Client: My target is a DUF2249 domain-containing protein from Pseudomonadota: MEGSDEILVDARGLAAPEPLERVMDALDTLGPGQTIRLLLHREPFPLYELLAERGYAHATHEDVEGNYVILIRSSHDPTAPPARE

My starting design is an antibody Fv: VH: DVQLQESGPSLVKPSQTLSLTCSVTGDSDGFDPWSWIRKFPGNRLEYMGYVWYLGLIRYNPSLKSRISITRDTSKNQYYLDLNSVTTEDTATYYCANLGGDYWGQGTLVTVSA VL: DIVLTQSPATLSVTPGNSVSLSCRASQSVDNVLHWYQQKSHESPRLLIKARNRRASGIPSRFSGSGSGTDFTLSINSVETEDFGMYFCQQLKKSPYTFGGGTKLEIK

Folding the sequences together gives this model.
Amino acid sequence: MEGSDEILVDARGLAAPEPLERVMDALDTLGPGQTIRLLLHREPFPLYELLAERGYAHATHEDVEGNYVILIRSSHDPTAPPARE
Amino acid sequence: DVQLQESGPSLVKPSQTLSLTCSVTGDSDGFDPWSWIRKFPGNRLEYMGYVWYLGLIRYNPSLKSRISITRDTSKNQYYLDLNSVTTEDTATYYCANLGGDYWGQGTLVTVSA
Amino acid sequence: DIVLTQSPATLSVTPGNSVSLSCRASQSVDNVLHWYQQKSHESPRLLIKARNRRASGIPSRFSGSGSGTDFTLSINSVETEDFGMYFCQQLKKSPYTFGGGTKLEIK
């Protein structure tokens, strides 16, 4: 069983459509036990409904510098780590 | 900074297609979709739908048989087509990003014979 | 569709006093609720995002609270430029509906 691997998607400062492209590419490669760590300057409210519809869960927090950190995992993967700081 | 401006006809006859353009300059947000919203007489706002990147589109189900929202990436423009309009489609039409930070000035469209 | 009910429809206030505006959802929207101000002949202006975070450039006299189905916009010490319409919008589930609005007017 793989341990918790993170796939980092740092989309801060990227121009459209690259942030969405990178998130979608990361979702295509997401495997058992893996979590996507997505970094953005703004909270991506439109993404949340899209993720849920596609079978992904998310947890969002704001870091000390004011960035939004979104942890994304498969909704049906109990081996993914819980979304925490 | 991001600026949005709606353009198109101010008067449309019933049964015709209402076509509007949203021109966007200064887009610094690579993540938000662009939306169309309308405000009816009497201050009721209706979310019409959005177009995002990568072919992702979502329409208000109440309009889905009549509405089309498209984009032209080379011109940074977004389009609303609303088919088979009636006088009940008279409203001020806005383009905005989904997050609501940026709105166009709005354009009043009257549907009248 | 998620229905947002705003109350009161009209709220009269003397400048300097504080007010609270209500937005109630027909089902939970978690915290994904925005507040807008719209003055006559202007476009909506985002005040509060995600129930309680002020948008850029919004004065601290504006604050939001609530969660789930029951949300409040508070304006401390109302100023003359605050009069106009206030709308809530949920972004939990499409269509991303708006409330019917509250008109804030001078008493």

How does it sit on the target?

Consultant: All structures and outcomes here are computed predictions, untested by experiment. Numbering runs sequentially along each chain, without an antibody scheme.

Heavy-chain Phe31, Trp52, Tyr53 and Leu54 cover a hydrophobic patch around target Pro19, Leu20 and Pro46, while light-chain Val32 and His34 meet target Phe45. Salt bridges link heavy-chain Asp29 and Asp32 to target Arg42, heavy-chain Arg58 to target Glu49 and Glu53, and light-chain Arg53 to target Glu43. Each candidate is compared with the parent sequence, the best design so far.

Client: What about heavy-chain Leu54Ala and Leu56Pro, in CDR-H2?

Consultant: Leu54 rests on target Leu20 and Glu21, and Leu56 on target Leu50. The candidate is predicted to bind more weakly. Both replacements only graze the target, probably being too short to cover this surface.

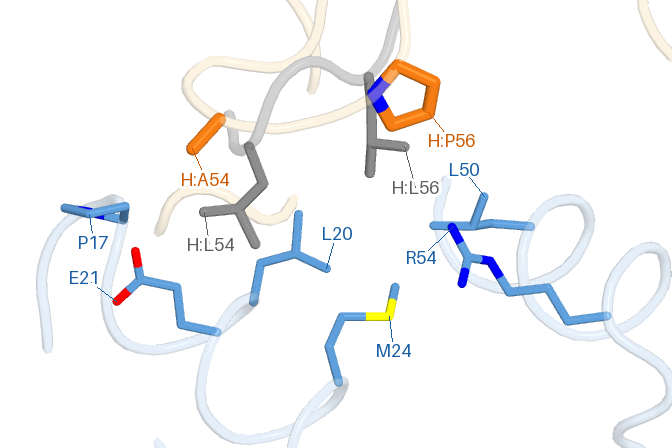
Heavy-chain Leu54Ala and Leu56Pro, with old side chains gray, new ones orange, and target residues including Leu20 and Leu50 blue. Only one of the repeated predictions is pictured each time, with dashes for its possible hydrogen bonds; a bond that most other predictions lack is treated as absent in the text.

Client: And heavy-chain Asp101Glu with light-chain Val32Tyr?

Consultant: Asp101 has no lasting contact; Val32, in CDR-L1, touches target Phe45. This pair scores above the start and becomes the parent sequence. Tyr32 lies against target Phe45 and Tyr48 and hydrogen-bonds to target His58. Glu101 makes no contact, so the tyrosine's ring and hydroxyl are the likelier explanation, though they are not tested alone.

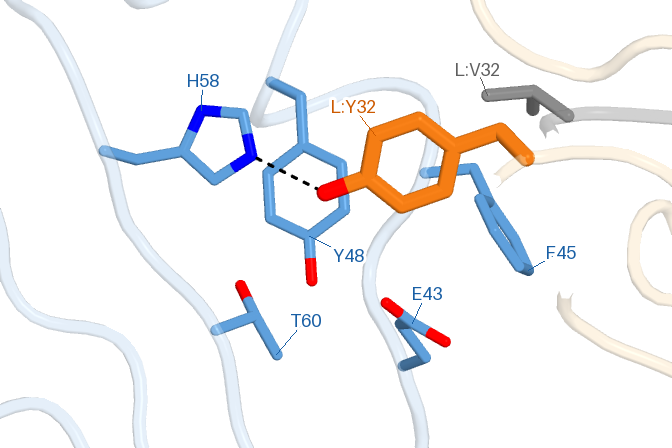
Light-chain Val32Tyr beside target Phe45, Tyr48 and His58.

Client: How about heavy-chain Asp29Leu and Leu54Val?

Consultant: Asp29 has a salt bridge to target Arg42 and a backbone hydrogen bond to target Ala16; Leu54 covers target Pro17, Leu20 and Glu21. Predicted binding is far weaker. Leu29 merely brushes target Ala16 and Val54 loses contact, so lost charge pairing and lost packing may both contribute.

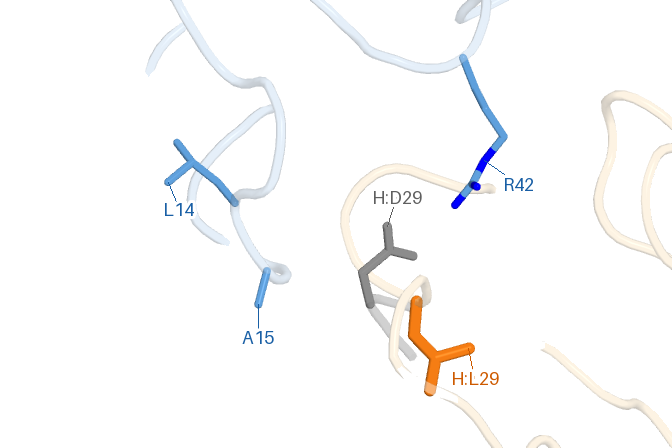
Heavy-chain Asp29Leu near target Leu14, Ala15 and Arg42.

Client: What of heavy-chain Gly99Asn with light-chain Asp30Ser and Ala55Val?

Consultant: Gly99 skims target Phe45, Asp30 touches target Glu85, and Ala55 is off the interface. The candidate scores about level with the parent sequence, which stays. Asn99 hydrogen-bonds to the target's Glu43 backbone and meets its Phe45, while Ser30 and Val55 make no contact. Gain and loss may cancel.

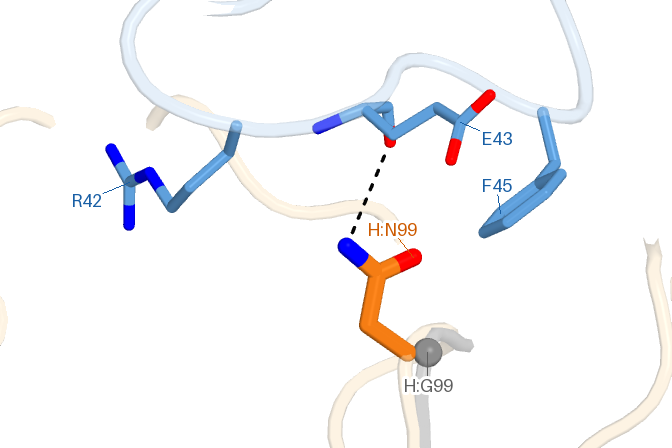
Heavy-chain Gly99Asn beside target Glu43 and Phe45.

Client: And light-chain Asp30Ser with Tyr32Thr?

Consultant: Asp30 meets target Glu85, and Tyr32 target Phe45, Tyr48 and His58. The pair is predicted to destabilize the complex. Ser30 makes no contact and Thr32 hardly reaches target Phe45, suggesting that a hydroxyl on a short side chain cannot replace tyrosine.

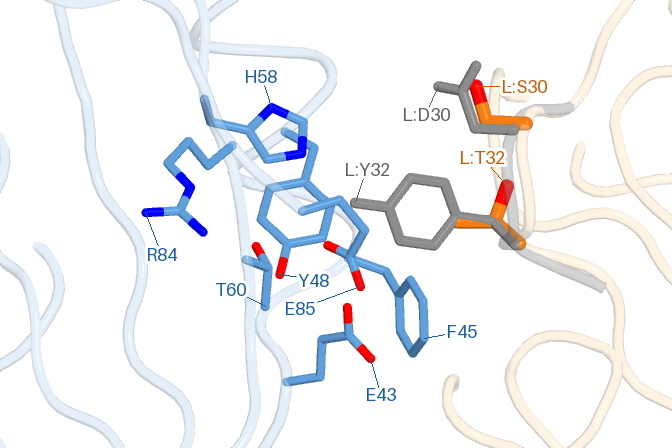
Light-chain Tyr32Thr and Asp30Ser with target Phe45, Tyr48, His58 and Glu85.

Client: What about heavy-chain Phe31Met and Leu98Val with light-chain Asp30Ser?

Consultant: Phe31 sits among target Pro19, Leu40, Arg42 and Pro44, Leu98 on target Phe45 and Pro46, and Asp30 on target Glu85. By the model, this candidate is more likely to bind, and all three substitutions carry forward. Met31 contacts target Pro19, Leu20 and Leu40, Val98 keeps target Pro46, and Ser30 is free. Target Arg42 trades its salt bridge with heavy-chain Asp29 for a hydrogen bond with heavy-chain Tyr102. Flexible methionine may suit the patch, but the credit cannot be divided.

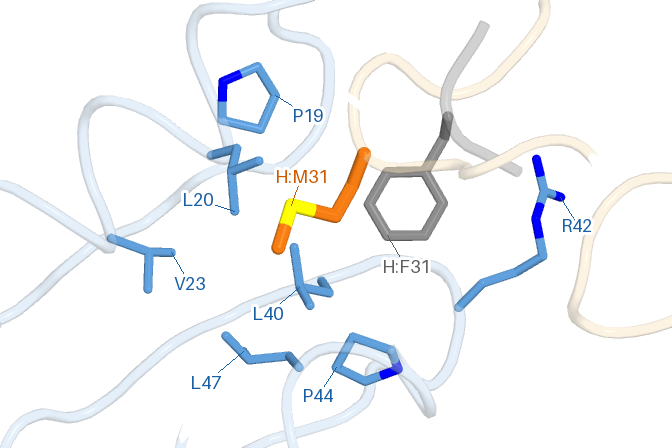
Heavy-chain Phe31Met among target Pro19, Leu20 and Leu40.

Client: How do heavy-chain Leu56Gln and Arg58Phe fare with light-chain Lys93Ala?

Consultant: Leu56 covers target Leu50, Arg58 pairs with target Glu49 and Glu53, and Lys93 grazes target Glu49. The candidate scores below the parent sequence. Phe58 finds no partner, and Gln56 and Ala93 make only glancing contact. Removing positive charge beside an acidic helix is a plausible cause.

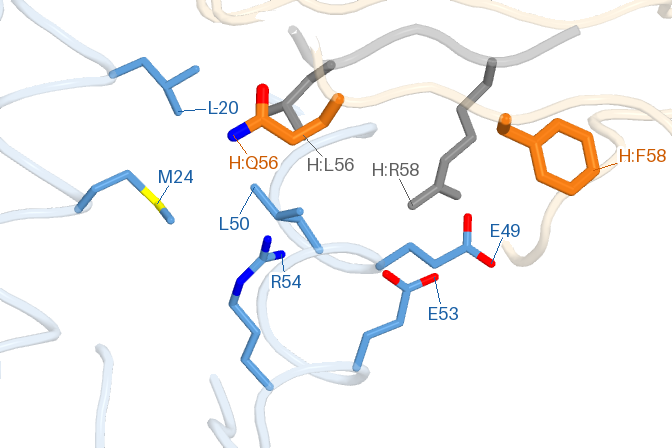
Heavy-chain Leu56Gln and Arg58Phe near target Glu49, Leu50 and Glu53.

Client: And heavy-chain Leu54Ile with light-chain Leu91Gly and Tyr96Arg?

Consultant: Leu54 touches target Leu20 and Glu21. In CDR-L3, Leu91 meets target Phe45, while Tyr96 touches target Pro46 and hydrogen-bonds to target Glu49. The model finds binding far less likely. Ile54 contacts target Leu20 and Met24, and Arg96 forms a salt bridge with target Glu49, but both light-chain positions lose their packing. The new charge pair apparently cannot make up for that.

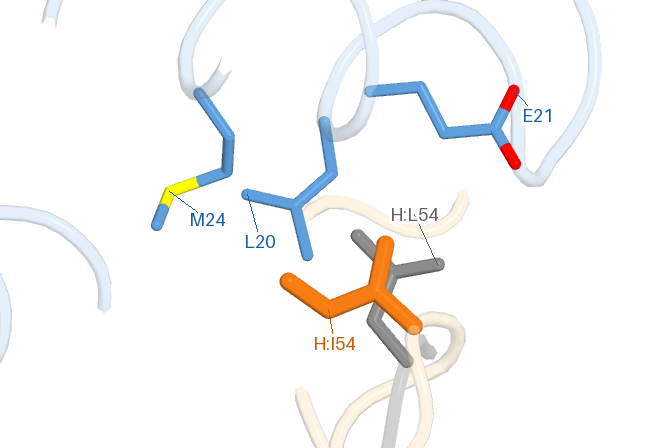
Heavy-chain Leu54Ile beside target Leu20, Glu21 and Met24.

Client: What happens with light-chain Tyr32Asn and Ser94Gly?

Consultant: Tyr32 engages target Phe45, Tyr48 and His58; Ser94's backbone hydrogen-bonds to target Glu49. These substitutions are predicted to destabilize the complex greatly. Gly94 keeps the backbone bond, whereas Asn32 loses contact, pointing to the missing ring as the likelier cause.

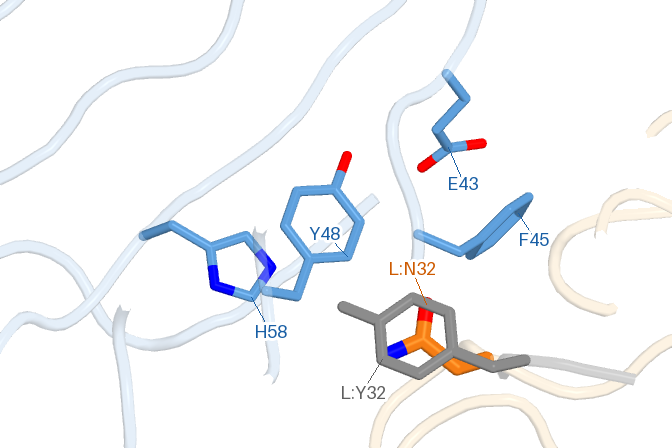
Light-chain Tyr32Asn near target Phe45, Tyr48 and His58.

Client: What about heavy-chain Met31Phe and Leu54Ser with light-chain Arg53Lys?

Consultant: Met31 touches target Pro19, Leu20 and Leu40, and Leu54 target Leu20 and Glu21. Arg53 bridges target Glu43 and Glu62 and leans on target Tyr68. Weaker binding is predicted. Phe31 additionally reaches target Val23, Pro44 and Leu47, but Ser54 scarcely meets the target and Lys53 retains only target Glu62. The losses may outweigh the added packing.

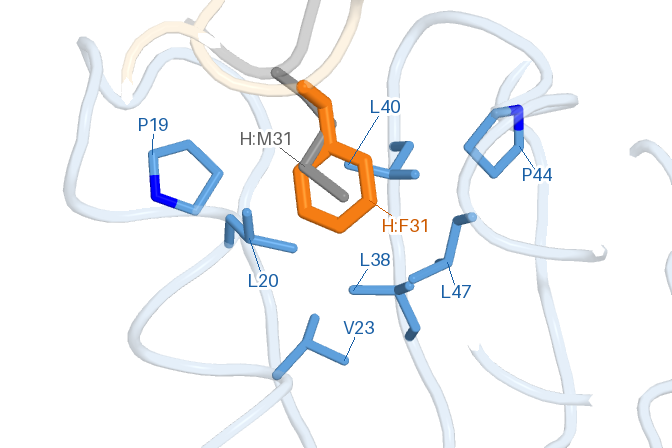
Heavy-chain Met31Phe among target Pro19, Val23, Leu40 and Leu47.

Client: And heavy-chain Tyr50Lys with Val98Leu?

Consultant: Both original residues rest on target Pro46. The candidate scores below the parent sequence. Leu98 keeps that contact, while Lys50 swaps it for a salt bridge with target Glu49, and heavy-chain Tyr102 leaves target Arg42. The new bridge may not repay the cost of stripping water from lysine.

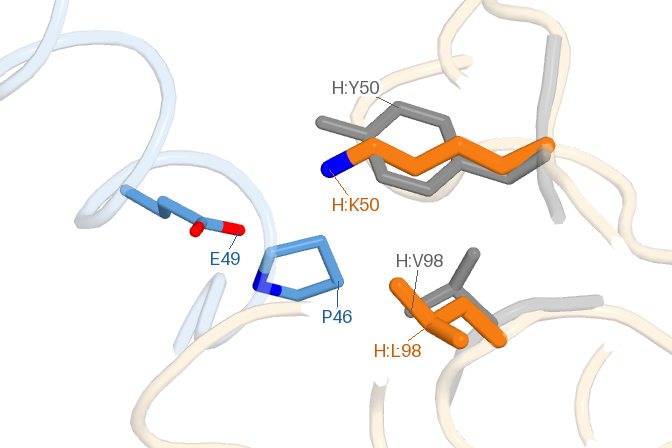
Heavy-chain Tyr50Lys and Val98Leu near target Pro46 and Glu49, with the old binder laid onto the new pose.

Client: How about heavy-chain Met31Phe with Leu54Ile?

Consultant: Met31 and Leu54 share target Leu20 and between them cover target Pro19, Glu21 and Leu40. This pair is less likely to bind, by the model. Phe31 adds target Pro44 and Leu47, Ile54 loses target Glu21, and heavy-chain Tyr102 loses its hydrogen bond to target Arg42. Touching more residues need not mean fitting better, though either substitution could be responsible.

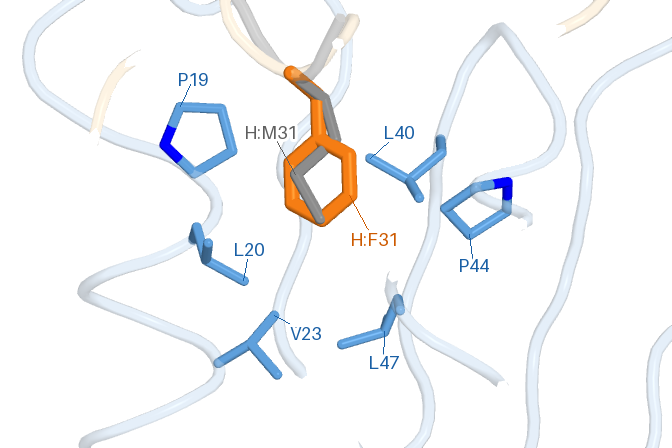
Heavy-chain Met31Phe with target Leu20, Pro44 and Leu47.

Client: What of heavy-chain Trp52Tyr with light-chain Lys49Ala and Arg53Met?

Consultant: Trp52 spans target Leu20, Pro46 and Leu47, framework Lys49 grazes target Tyr68, and Arg53 pairs with target Glu43 and Glu62. The candidate scores far below the parent sequence. Tyr52 misses target Leu47, Ala49 makes no contact, and Met53 touches target Glu62 and Tyr68 without salt bridges. The smaller ring and lost charges may both matter.

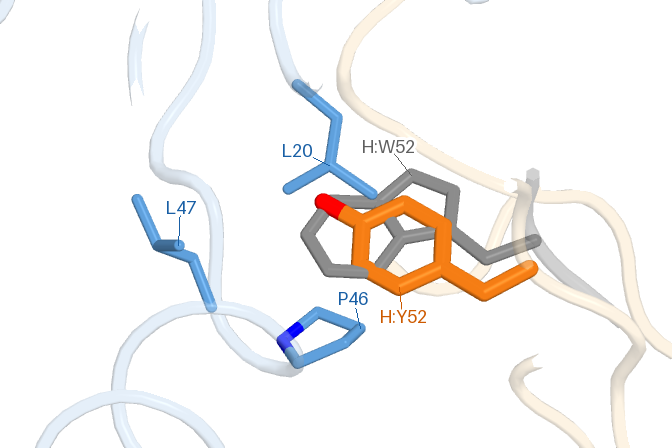
Heavy-chain Trp52Tyr beside target Leu20, Pro46 and Leu47.

Client: And heavy-chain Val98Ile and Glu101Phe with light-chain Tyr32Leu?

Consultant: Val98 touches target Pro46, Glu101 skims target Arg42, and Tyr32 meets target Phe45, Tyr48 and His58. The prediction is much weaker binding. Ile98 adds target Phe45, and Leu32 keeps the packing but cannot hydrogen-bond to target His58. Phe101 only brushes target Tyr68, and heavy-chain Tyr102 releases target Arg42. Lost hydrogen bonds may contribute, although new salt bridges elsewhere leave the size of the drop unexplained.

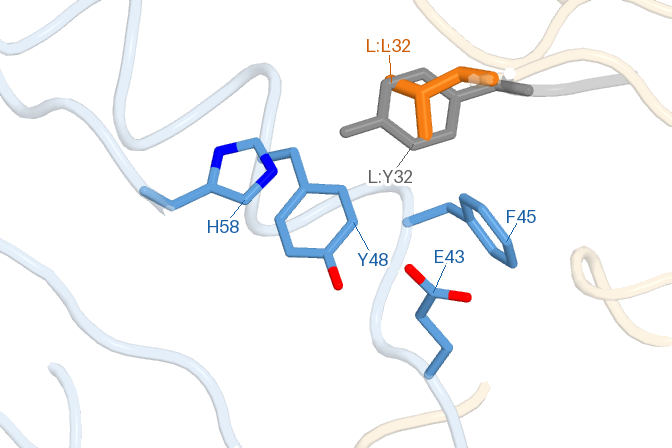
Light-chain Tyr32Leu beside target Phe45, Tyr48 and His58.

Client: What about heavy-chain Pro33Ala and Gly99Asn with light-chain Ala55Val?

Consultant: Pro33 rests on target Pro46; Gly99 and Ala55 have no lasting contact. The substitutions are predicted to stabilize the complex and join the parent sequence. Asn99 hydrogen-bonds to the target's Glu43 backbone and meets its Phe45, Ala33 grazes target Pro46, and Val55 stays clear. The earlier candidate with Asn99 and Val55 shows no gain, so Ala33 or the changed background may matter.

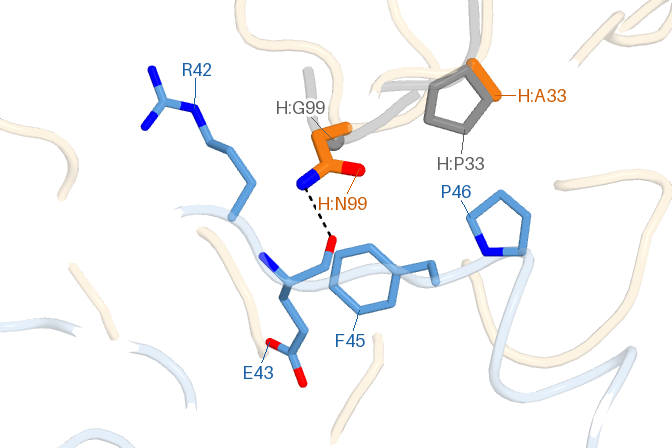
Heavy-chain Gly99Asn and Pro33Ala near target Glu43, Phe45 and Pro46.

Client: And heavy-chain Ser28Thr with light-chain Arg53Lys?

Consultant: Ser28 makes no stable contact, while Arg53 bridges target Glu43 and Glu62. Predicted binding is essentially unchanged, and the parent sequence stays. Thr28 remains free and Lys53 pairs with target Glu62 alone, suggesting either positive side chain can serve.

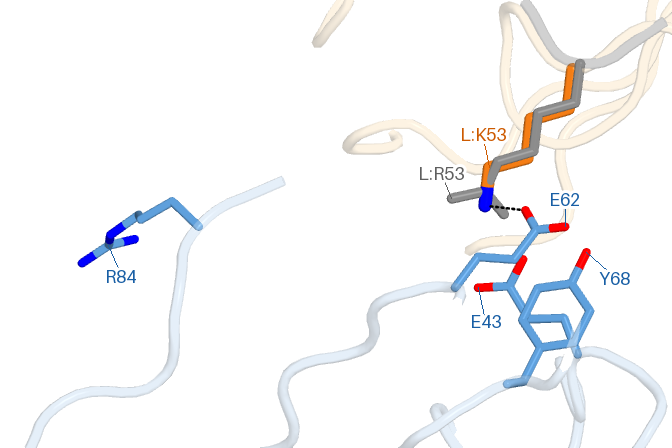
Light-chain Arg53Lys near target Glu43, Glu62 and Tyr68.

Client: Which design is best overall?

Consultant: This one scores far above the start, with a confidently predicted interface: VH: DVQLQESGPSLVKPSQTLSLTCSVTGDSDGMDAWSWIRKFPGNRLEYMGYVWYLGLIRYNPSLKSRISITRDTSKNQYYLDLNSVTTEDTATYYCANVNGEYWGQGTLVTVSA VL: DIVLTQSPATLSVTPGNSVSLSCRASQSVSNYLHWYQQKSHESPRLLIKARNRRVSGIPSRFSGSGSGTDFTLSINSVETEDFGMYFCQQLKKSPYTFGGGTKLEIK

It carries heavy-chain Phe31Met, Pro33Ala, Leu98Val, Gly99Asn and Asp101Glu, plus light-chain Asp30Ser, Val32Tyr and Ala55Val.

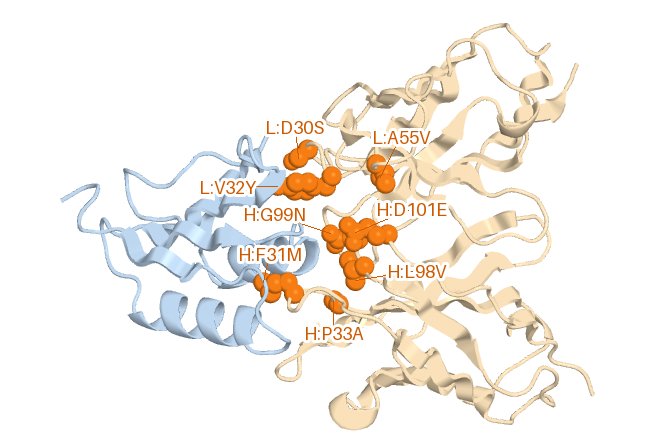
The final complex, with the target pale blue, the binder pale orange and side chains that differ from the start as orange spheres.

Client: So what does this target want from a binder?

Consultant: The substitutions come in groups, so individual roles are inferred. The predictions favor tyrosine at light-chain position 32, with its ring against target Phe45 and Tyr48 and a hydrogen bond to target His58. They also favor hydrophobic cover: heavy-chain Met31, Trp52 and Leu54 around target Leu20, heavy-chain Tyr50 and Val98 on target Pro46, and light-chain Leu91 on target Phe45.

Around that core, they favor complementary polar groups. Heavy-chain Arg58 faces target Glu53, and arginine or lysine at light-chain position 53 faces target Glu62. Heavy-chain Glu101 and Tyr102 hold target Arg42, while heavy-chain Asn99 bonds to the target's Glu43 backbone.

The predictions argue against shrinking the aromatic residues, putting small or beta-branched side chains at heavy-chain position 54, removing positive charges opposite the target's glutamates, and trading packing on target Pro46 for a salt bridge to target Glu49.